# Editing an antibody Fv against a putative Se/S carrier protein

The target is a putative Se/S carrier protein-like domain-containing protein from Bacillota, or possibly one domain of it. The site spans helices, strands and connecting loops.

Target sequence: MRAKRPYIVLSFRTTVEAMAWEKHCEAERIPGRLIPLPRELSAGCGLAWRMPPEDWQLWQSRIDPAAYDAAAVVEQ

Starting Fv: VH: QVQLVQSGAEVKKPGSSVKVSCKASGGTFSNYYISWVRQAPGQGLEYLGWIHIEKGRTKYNEKFKGRVTITADKSTSTAYMELSSLRSEDTAVYYCARKDFSPYDDDDEDEYWGQGTMVTVSS VL: DVVMTQSPLSLPVTLGQPASISCRSSQSLLEDYLISYLYWFQQRPGQSPRRLIYKGSYRDSGVPDRFSGSGSGTDFTLKISRVEAEDVGVYYCMQHVLQTYTFGQGTKLEIK

Here is the predicted structure of the unmutated complex.
């Protein structure tokens, strides 16, 4: 098995919000993908957005902080 | 043409609460944030938290956990910051600032500041 | 936790001479890739803060071109090519981490 690495994980209040975020990212070519909410996180819905840390560093200034509920670093 | 006007100075006793208002005028009613920043006399800037006006989403500096509450009234374009369990070290000028978010790197994000509200906590 | 350390804390400068202010971010176990672009603010005596530089090096509207920001990683610099009397005030760097913001302790620029 490979060593875990850190990822930036965005969580959402509702599934509608998570899916809207995915659609927005596809349109704007923001890297990442939806995943099941990691066990170590608690949120209003069971979907989260995962991004590699290097992509987060490059894109975070273009990501509206109000579009998601919380952001955390999760080893995966 | 956005203007932010804050409520007047307050003198409070330790253990009480203060609620500072920040009324926005001008510009469009749209997708923006109000942030709160304080500055103790002779000290630097310290972030308290923000609210997104349209969505009502808030985030707080964990240093103030449980003592700060930020709210907004969209009908009056007014944001509020309430700080409870006041201590002498909470004596500061409290500023609100409005930021419009832009996802594009070459767009300038407009930023506007209130005039500040002096809160003095003394026995 | 990100700590923003500014240097110097007090900066007396002769009119017309250059000034340079440094800002260094600390790092914790998880923070290298969480640091966003650096921002610079000016606060003139008796006034509210004003943003000068956003996203590391872009000047805000109405900011004179004698102000420039540079740097990367954990080390950043604000330069004023020729200090004018109106530049008196305190200068702050700021970074955000995830959804919160952290200011440096400030650098007081004075004309000597």
């Amino acid at each position: 098995m490979r060593a875990k690495r850190p990822y930036i994980v965005l969580s959402f209040r509702t599934t509608v919000e998570a899916m809207a975020w995915e659609k927005h990212c596809e349109a704007e070519r923001i890297p990442g993908r939806l995943i099941p909410l990691p066990r170590e996180l608690s949120a209003g819905c069971g979907l989260a957005w995962r991004m590699p840390p290097e992509d987060w560093q490059l894109w975070q200034s273009r990501i509206d902080p109000a579009a998601y509920d919380a952001a955390a670093v999760v080893e995966q | 043409q956005v203007q932010l006007v804050q409520s007047g100075a307050e003198v409070k006793k330790p253990g009480s609460s203060v609620k500072v208002s920040c009324k926005a005028s001008g510009g469009t009613f749209s997708n923006y944030y109000i942030s709160w920043v304080r500055q103790a006399p002779g000290q630097g800037l310290e972030y308290l938290g923000w609210i997104h006006i349209e969505k009502g989403r808030t985030k707080y500096n964990e240093k103030f956990k449980g003592r700060v509450t930020i709210t907004a009234d969209k009908s009056t374009s007014t944001a509020y910051m309430e700080l409870s369990s006041l201590r002498s070290e909470d004596t500061a000028v409290y500023y609100c600032a409005r930021k419009d978010f832009s996802p594009y790197d070459d767009d300038d994000e407009d930023e506007y500041w209130g005039q500040g509200t002096m809160v003095t906590v003394s026995s | 936790d990100v700590v923003m350390t500014q240097s110097p804390l007090s900066l007396p400068v002769t009119l017309g001479q250059p000034a340079s202010i440094s800002c260094r971010s600390s790092q914790s176990l998880l923070e290298d890739y969480l640091i966003s672009y650096l921002y610079w603010f000016q606060q003139r005596p008796g006034q509210s803060p004003r943003r000068l530089i956003y996203k590391g090096s872009y000047r805000d509207s109405g900011v004179p071109d004698r102000f420039s920001g540079s740097g990367s990683g954990t080390d950043f610099t604000l330069k004023i090519s020729r200090v004018e009397a109106e530049d008196v005030g305190v200068y702050y760097c700021m970074q955000h981490v995830l959804q919160t913001y952290t200011f440096g302790q400030g650098t007081k620029l004075e004309i000597k």

Numbering is sequential along each chain. Binder residues are marked heavy or light, and all others are the target's. Initially, the heavy chain covers the stretch from Arg62 to Asp69, while the light chain meets Pro53, Trp56, Gln60 and Val73. All structures, and all verdicts on binding, are computed rather than measured. Each mutant is built on the best design so far, the incumbent.

## Heavy D105Q and light Y33V

Heavy Asp105 grazes Ser61 and Arg62, while light Tyr33 rests against Pro6, Pro53 and Val73. Adding both edits should make binding no different, so the starting design stays. Valine keeps those partners and glutamine remains peripheral, which may explain the tie.

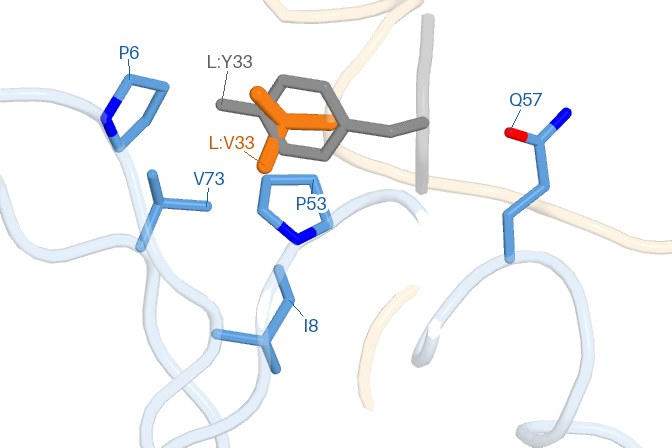
Light Y33V, with the old side chain gray, the new one orange, and target residues including Pro6, Pro53 and Val73 blue. Here and below, any dashes link polar atoms that lie close in one sampled model; some don't hold up in repeat predictions, and the text doesn't count them.

## Light H96N and Q99N

Light His96 has no stable contact; light Gln99 lies against Tyr68 and hydrogen-bonds to the Pro65 backbone. What the pair does, basically, is boost predicted binding, and this mutant becomes the incumbent. The light Asn96 backbone now bonds to Gln60, and light Asn99 to Gln60 and Tyr68. The loop may sit better, though neither edit can claim sole credit.

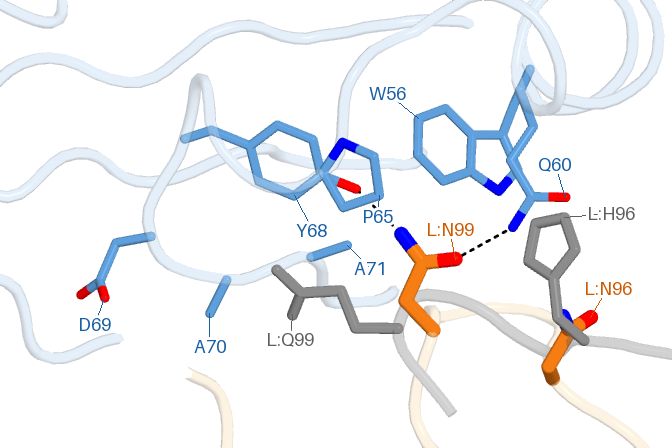
Light H96N and Q99N near target Gln60, Pro65 and Tyr68.

## Light Q27W and L98Y

Light Gln27 brushes Val73, and light Leu98 covers Ala71, Ala72 and Val73. Once assessed, the mutant is predicted to underperform the incumbent badly. Tyrosine covers the same patch and tryptophan finds no lasting partner, so the contacts leave the drop unexplained.

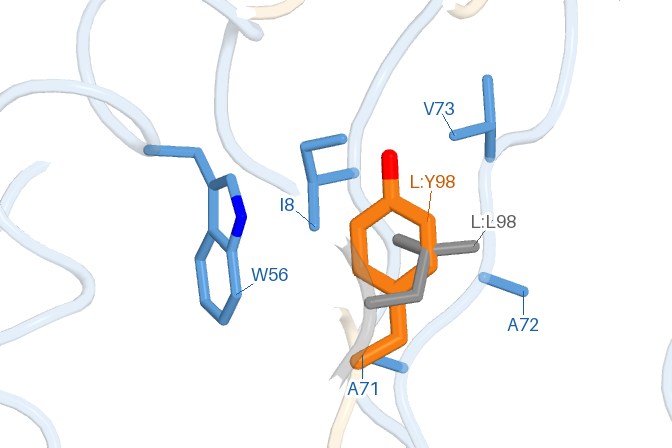
Light L98Y beside target Ala71, Ala72 and Val73.

## Heavy Y33W and light V97T

Heavy Tyr33 hydrogen-bonds to Asp64 and leans on Pro65; the light Val97 backbone bonds to Trp56 and Gln60. Together these edits should weaken binding. Threonine preserves the backbone bonds, but tryptophan loses the Asp64 bond, a plausible but unisolated cause.

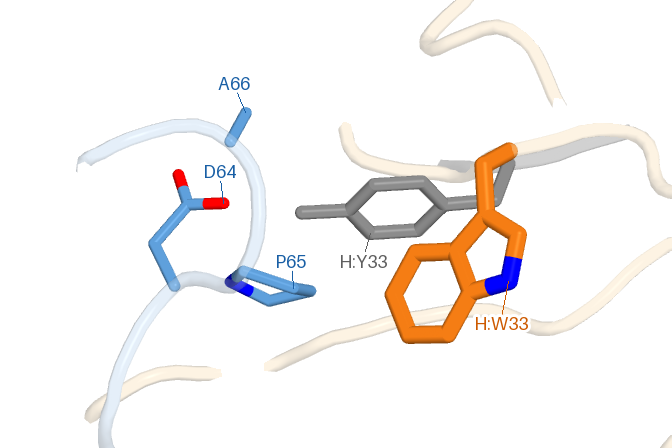
Heavy Y33W beside target Asp64, Pro65 and Ala66.

## Heavy Y33W and light N99S

Heavy Tyr33 bonds to Asp64, and light Asn99 to Gln60 and Tyr68. This pair sharply reduces predicted binding. No reliable pose emerges, and the effects of the two edits cannot be separated.

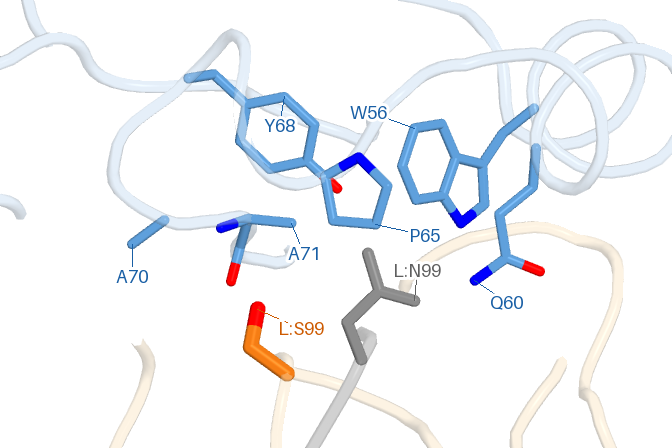
Light N99S, laid onto the earlier pose, near target Gln60 and Tyr68.

## Heavy R57K

Heavy Arg57, though near the like-charged Arg13, forms a salt bridge with Glu17 and bonds to the Ala66 and Tyr68 backbones. With lysine, the binder is computed to trail the incumbent. Only packing against Ala66 survives here. Charge alone seems insufficient: arginine's branched tip can donate hydrogen bonds to several separated partners.

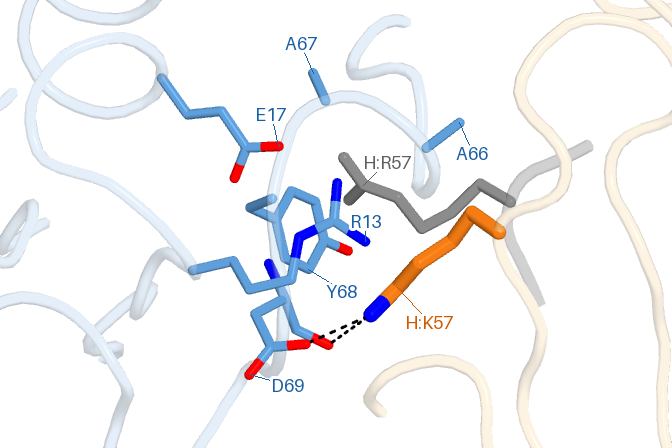
Heavy R57K near target Glu17, Ala66 and Tyr68.

## Heavy W50V and H52L

Heavy Trp50 sits against Pro65, and heavy His52 against Ala66. Adding these edits should make binding weaker. Valine hardly reaches Pro65, leucine moves to Asp64, heavy Tyr33 loses its Asp64 bond, and heavy Arg57 trades Glu17 for Asp64. The original rings may hold their neighbours in register.

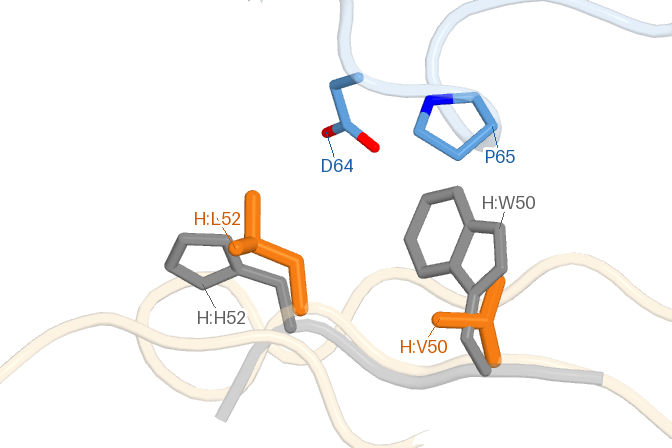
Heavy W50V and H52L near target Asp64 and Pro65, with the old binder laid onto the new pose.

## Heavy R57E and light Y33E

Heavy Arg57 pairs with Glu17. In this incumbent, light Tyr33 touches Pro53, Glu54 and Gln57 and hydrogen-bonds to Glu54. The computed effect is a steep loss of binding. No dependable pose results; each new glutamate would probably face a target glutamate and be repelled.

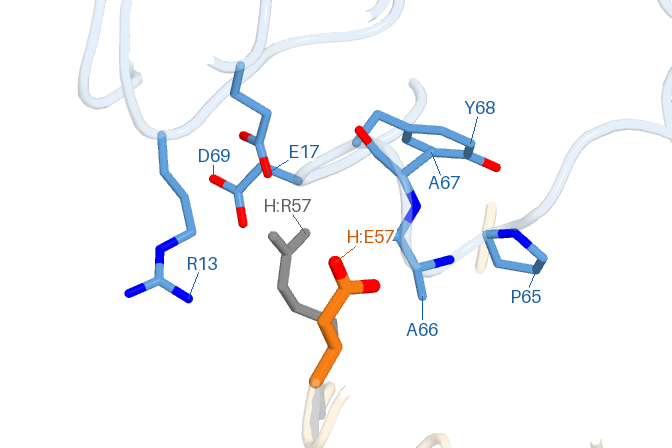
Heavy R57E, laid onto the earlier pose, near target Arg13 and Glu17.

## Heavy H52Y

Heavy His52 contacts Ala66. The mutant is predicted to fall far behind the incumbent. Its placement is uncertain, but the larger ring may not fit this space.

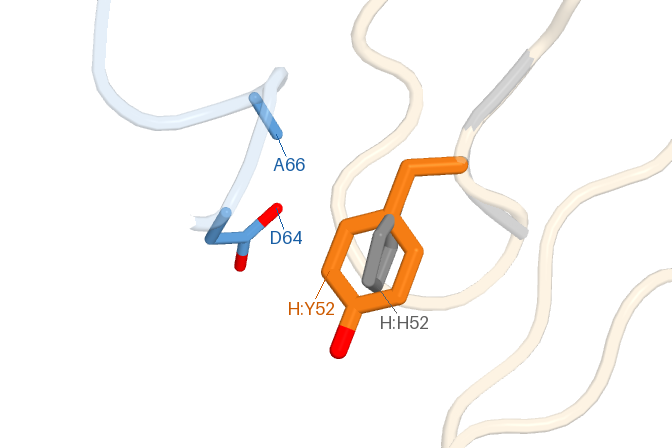
Heavy H52Y, laid onto the earlier pose, beside target Asp64 and Ala66.

## Heavy R57Y

Heavy Arg57 links Glu17 with the Ala66 and Tyr68 backbones. Tyrosine here should make binding much weaker. There is no trustworthy pose, though a neutral ring presumably cannot replace that polar network.

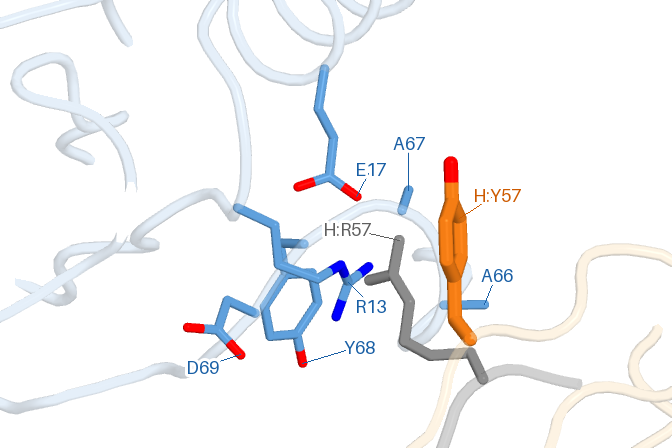
Heavy R57Y near target Glu17, Ala66 and Tyr68.

## Light Y33E

Light Tyr33 lies over Pro53 and Gln57 and bonds to Glu54. What glutamate does, even alone, is greatly reduce predicted binding. The pose is unresolved; lost ring packing and repulsion from Glu54 are likely causes.

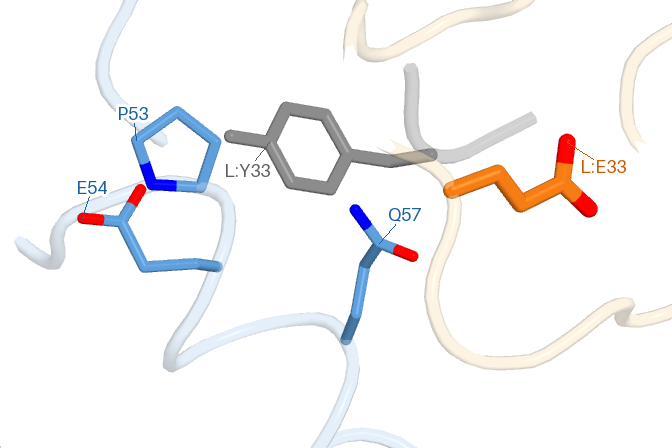
Light Y33E beside target Pro53, Glu54 and Gln57.

## Heavy S102D

Heavy Ser102 skims Ser61 and Arg62. The mutant is expected to perform like the incumbent and is not kept. Aspartate only grazes Ser61, apparently too lightly to matter.

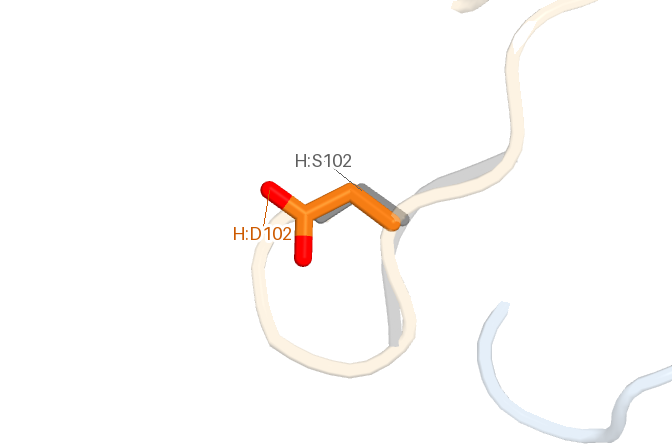
Heavy S102D, with no target residue close enough to draw.

## Heavy Y33N

Heavy Tyr33 engages Asp64 and Pro65. Asparagine should weaken binding considerably. No convincing pose is found; the short amide probably lacks both the reach and the packing surface of tyrosine.

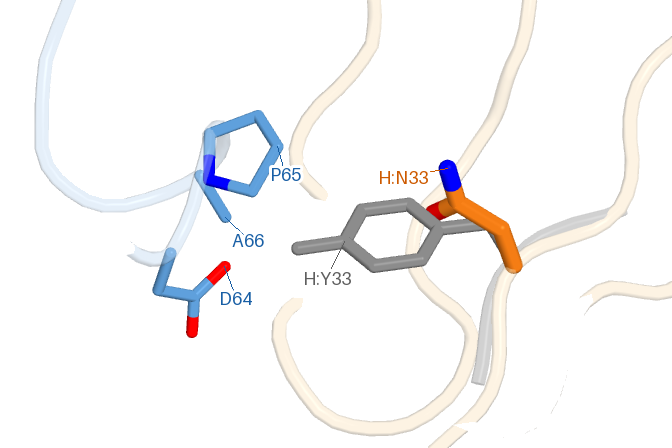
Heavy Y33N, laid onto the earlier pose, near target Asp64 and Pro65.

## Heavy D105S

Heavy Asp105 makes only glancing contact with Ser61 and Arg62. This edit lowers predicted binding. Serine has no steady partner, and small gains appear elsewhere, so the contacts offer no clear explanation.

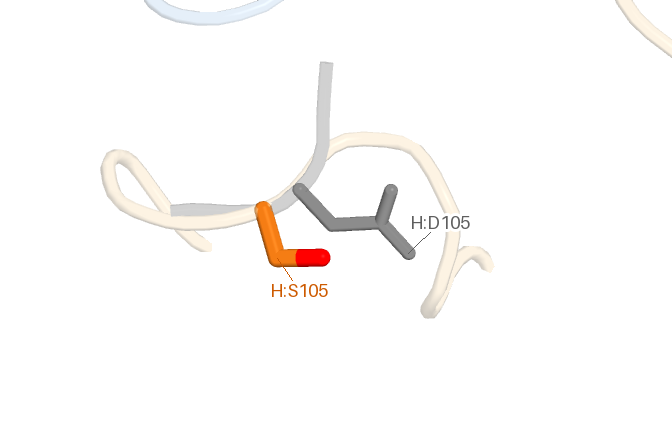
Heavy D105S, with no target residue within drawing range.

## Light N99G

Light Asn99 hydrogen-bonds to Gln60 and Tyr68. On assessment, the mutant is predicted to match the incumbent, which stays. Glycine scarcely touches either residue, suggesting that those bonds are dispensable.

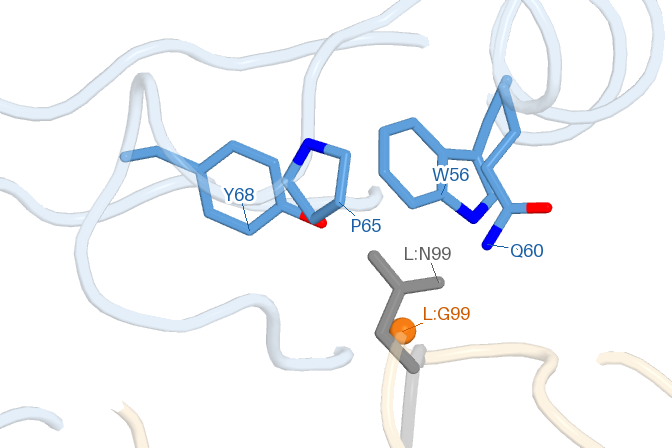
Light N99G near target Gln60 and Tyr68.

## Light Y37F

Light Tyr37 presses against Trp56 and Gln60 and bonds to the Gln57 backbone. Removing its hydroxyl should make binding tighter, and the edit is carried forward. Phenylalanine lies against all three residues. Perhaps the hydrogen bond did not repay the cost of stripping water from the hydroxyl.

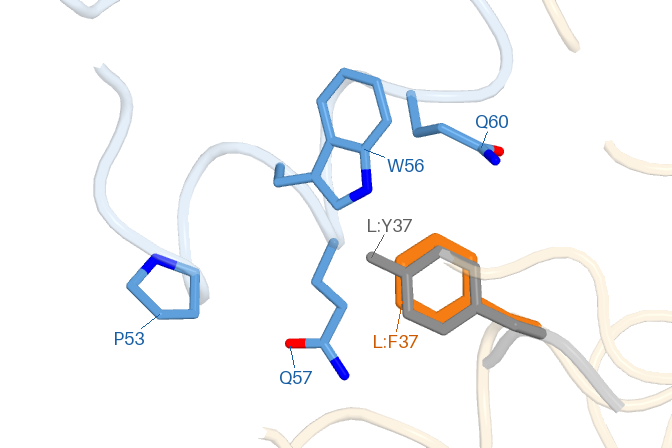
Light Y37F beside target Trp56, Gln57 and Gln60.

## Light V97L

In the new incumbent, the light Val97 backbone bonds to Trp56. What leucine does is boost modelled binding, so it too is kept. Its backbone also reaches Gln60, and heavy Asp106 gains a salt bridge with Arg62, while light Leu30 leaves Ile8. The benefit may come indirectly, through loop positioning.

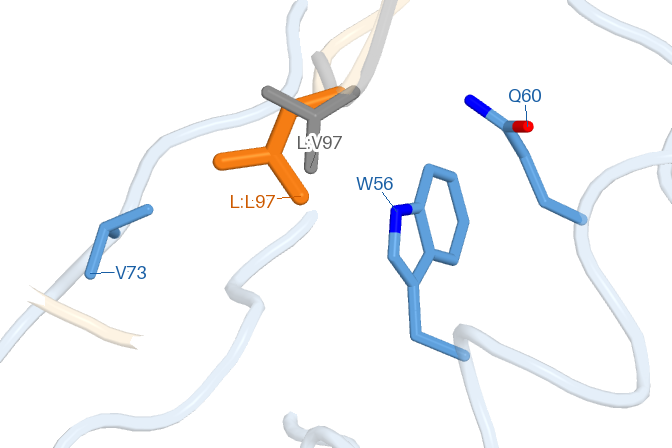
Light V97L near target Trp56, Gln60 and Val73.

## Light Y33V

Light Tyr33 still touches Pro53 and Gln57 and bonds to Glu54. The mutant is predicted to underperform the incumbent. Valine keeps Pro53 and Gln57 but loses Glu54. The starting design lacked that bond, which may be why the same edit, paired with heavy D105Q, was tolerated there.

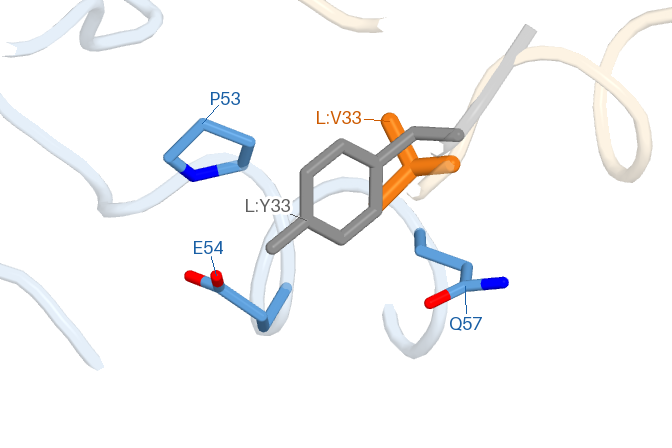
Light Y33V beside target Pro53, Glu54 and Gln57.

## The resulting design

The best design carries light Y37F, H96N, V97L and Q99N, with the heavy chain unchanged. It is predicted to bind far better than the start, with a confidently modelled interface.

Final Fv: VH: QVQLVQSGAEVKKPGSSVKVSCKASGGTFSNYYISWVRQAPGQGLEYLGWIHIEKGRTKYNEKFKGRVTITADKSTSTAYMELSSLRSEDTAVYYCARKDFSPYDDDDEDEYWGQGTMVTVSS VL: DVVMTQSPLSLPVTLGQPASISCRSSQSLLEDYLISFLYWFQQRPGQSPRRLIYKGSYRDSGVPDRFSGSGSGTDFTLKISRVEAEDVGVYYCMQNLLNTYTFGQGTKLEIK

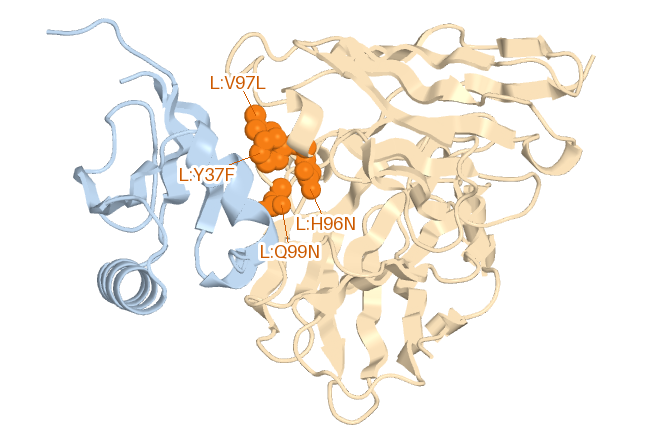
The final complex, with the target pale blue, the binder pale orange and the changed side chains as orange spheres.

## What this target wants

On the heavy chain, the predictions favor tyrosine at 33 to bond with Asp64 and cover Pro65, and arginine at 57 to join Glu17 to the target backbone. They also favor keeping heavy Trp50 and His52 over Pro65 and Ala66.

On the light chain, they favor tyrosine at 33 beside Glu54 and phenylalanine at 37 against the Trp56 to Gln60 helix. Light Asn96 and Leu97 present backbone bonds to that helix, while light Leu98 covers the nonpolar strand from Ala71 to Val73. Light position 99 accepts asparagine or glycine.

The predictions argue against an acid facing Glu54, a larger ring at heavy 52, and replacing heavy Tyr33 or Arg57, even with a similar residue. They also advise care at the rim, where heavy Asp105 is preferred to serine despite hardly touching the target.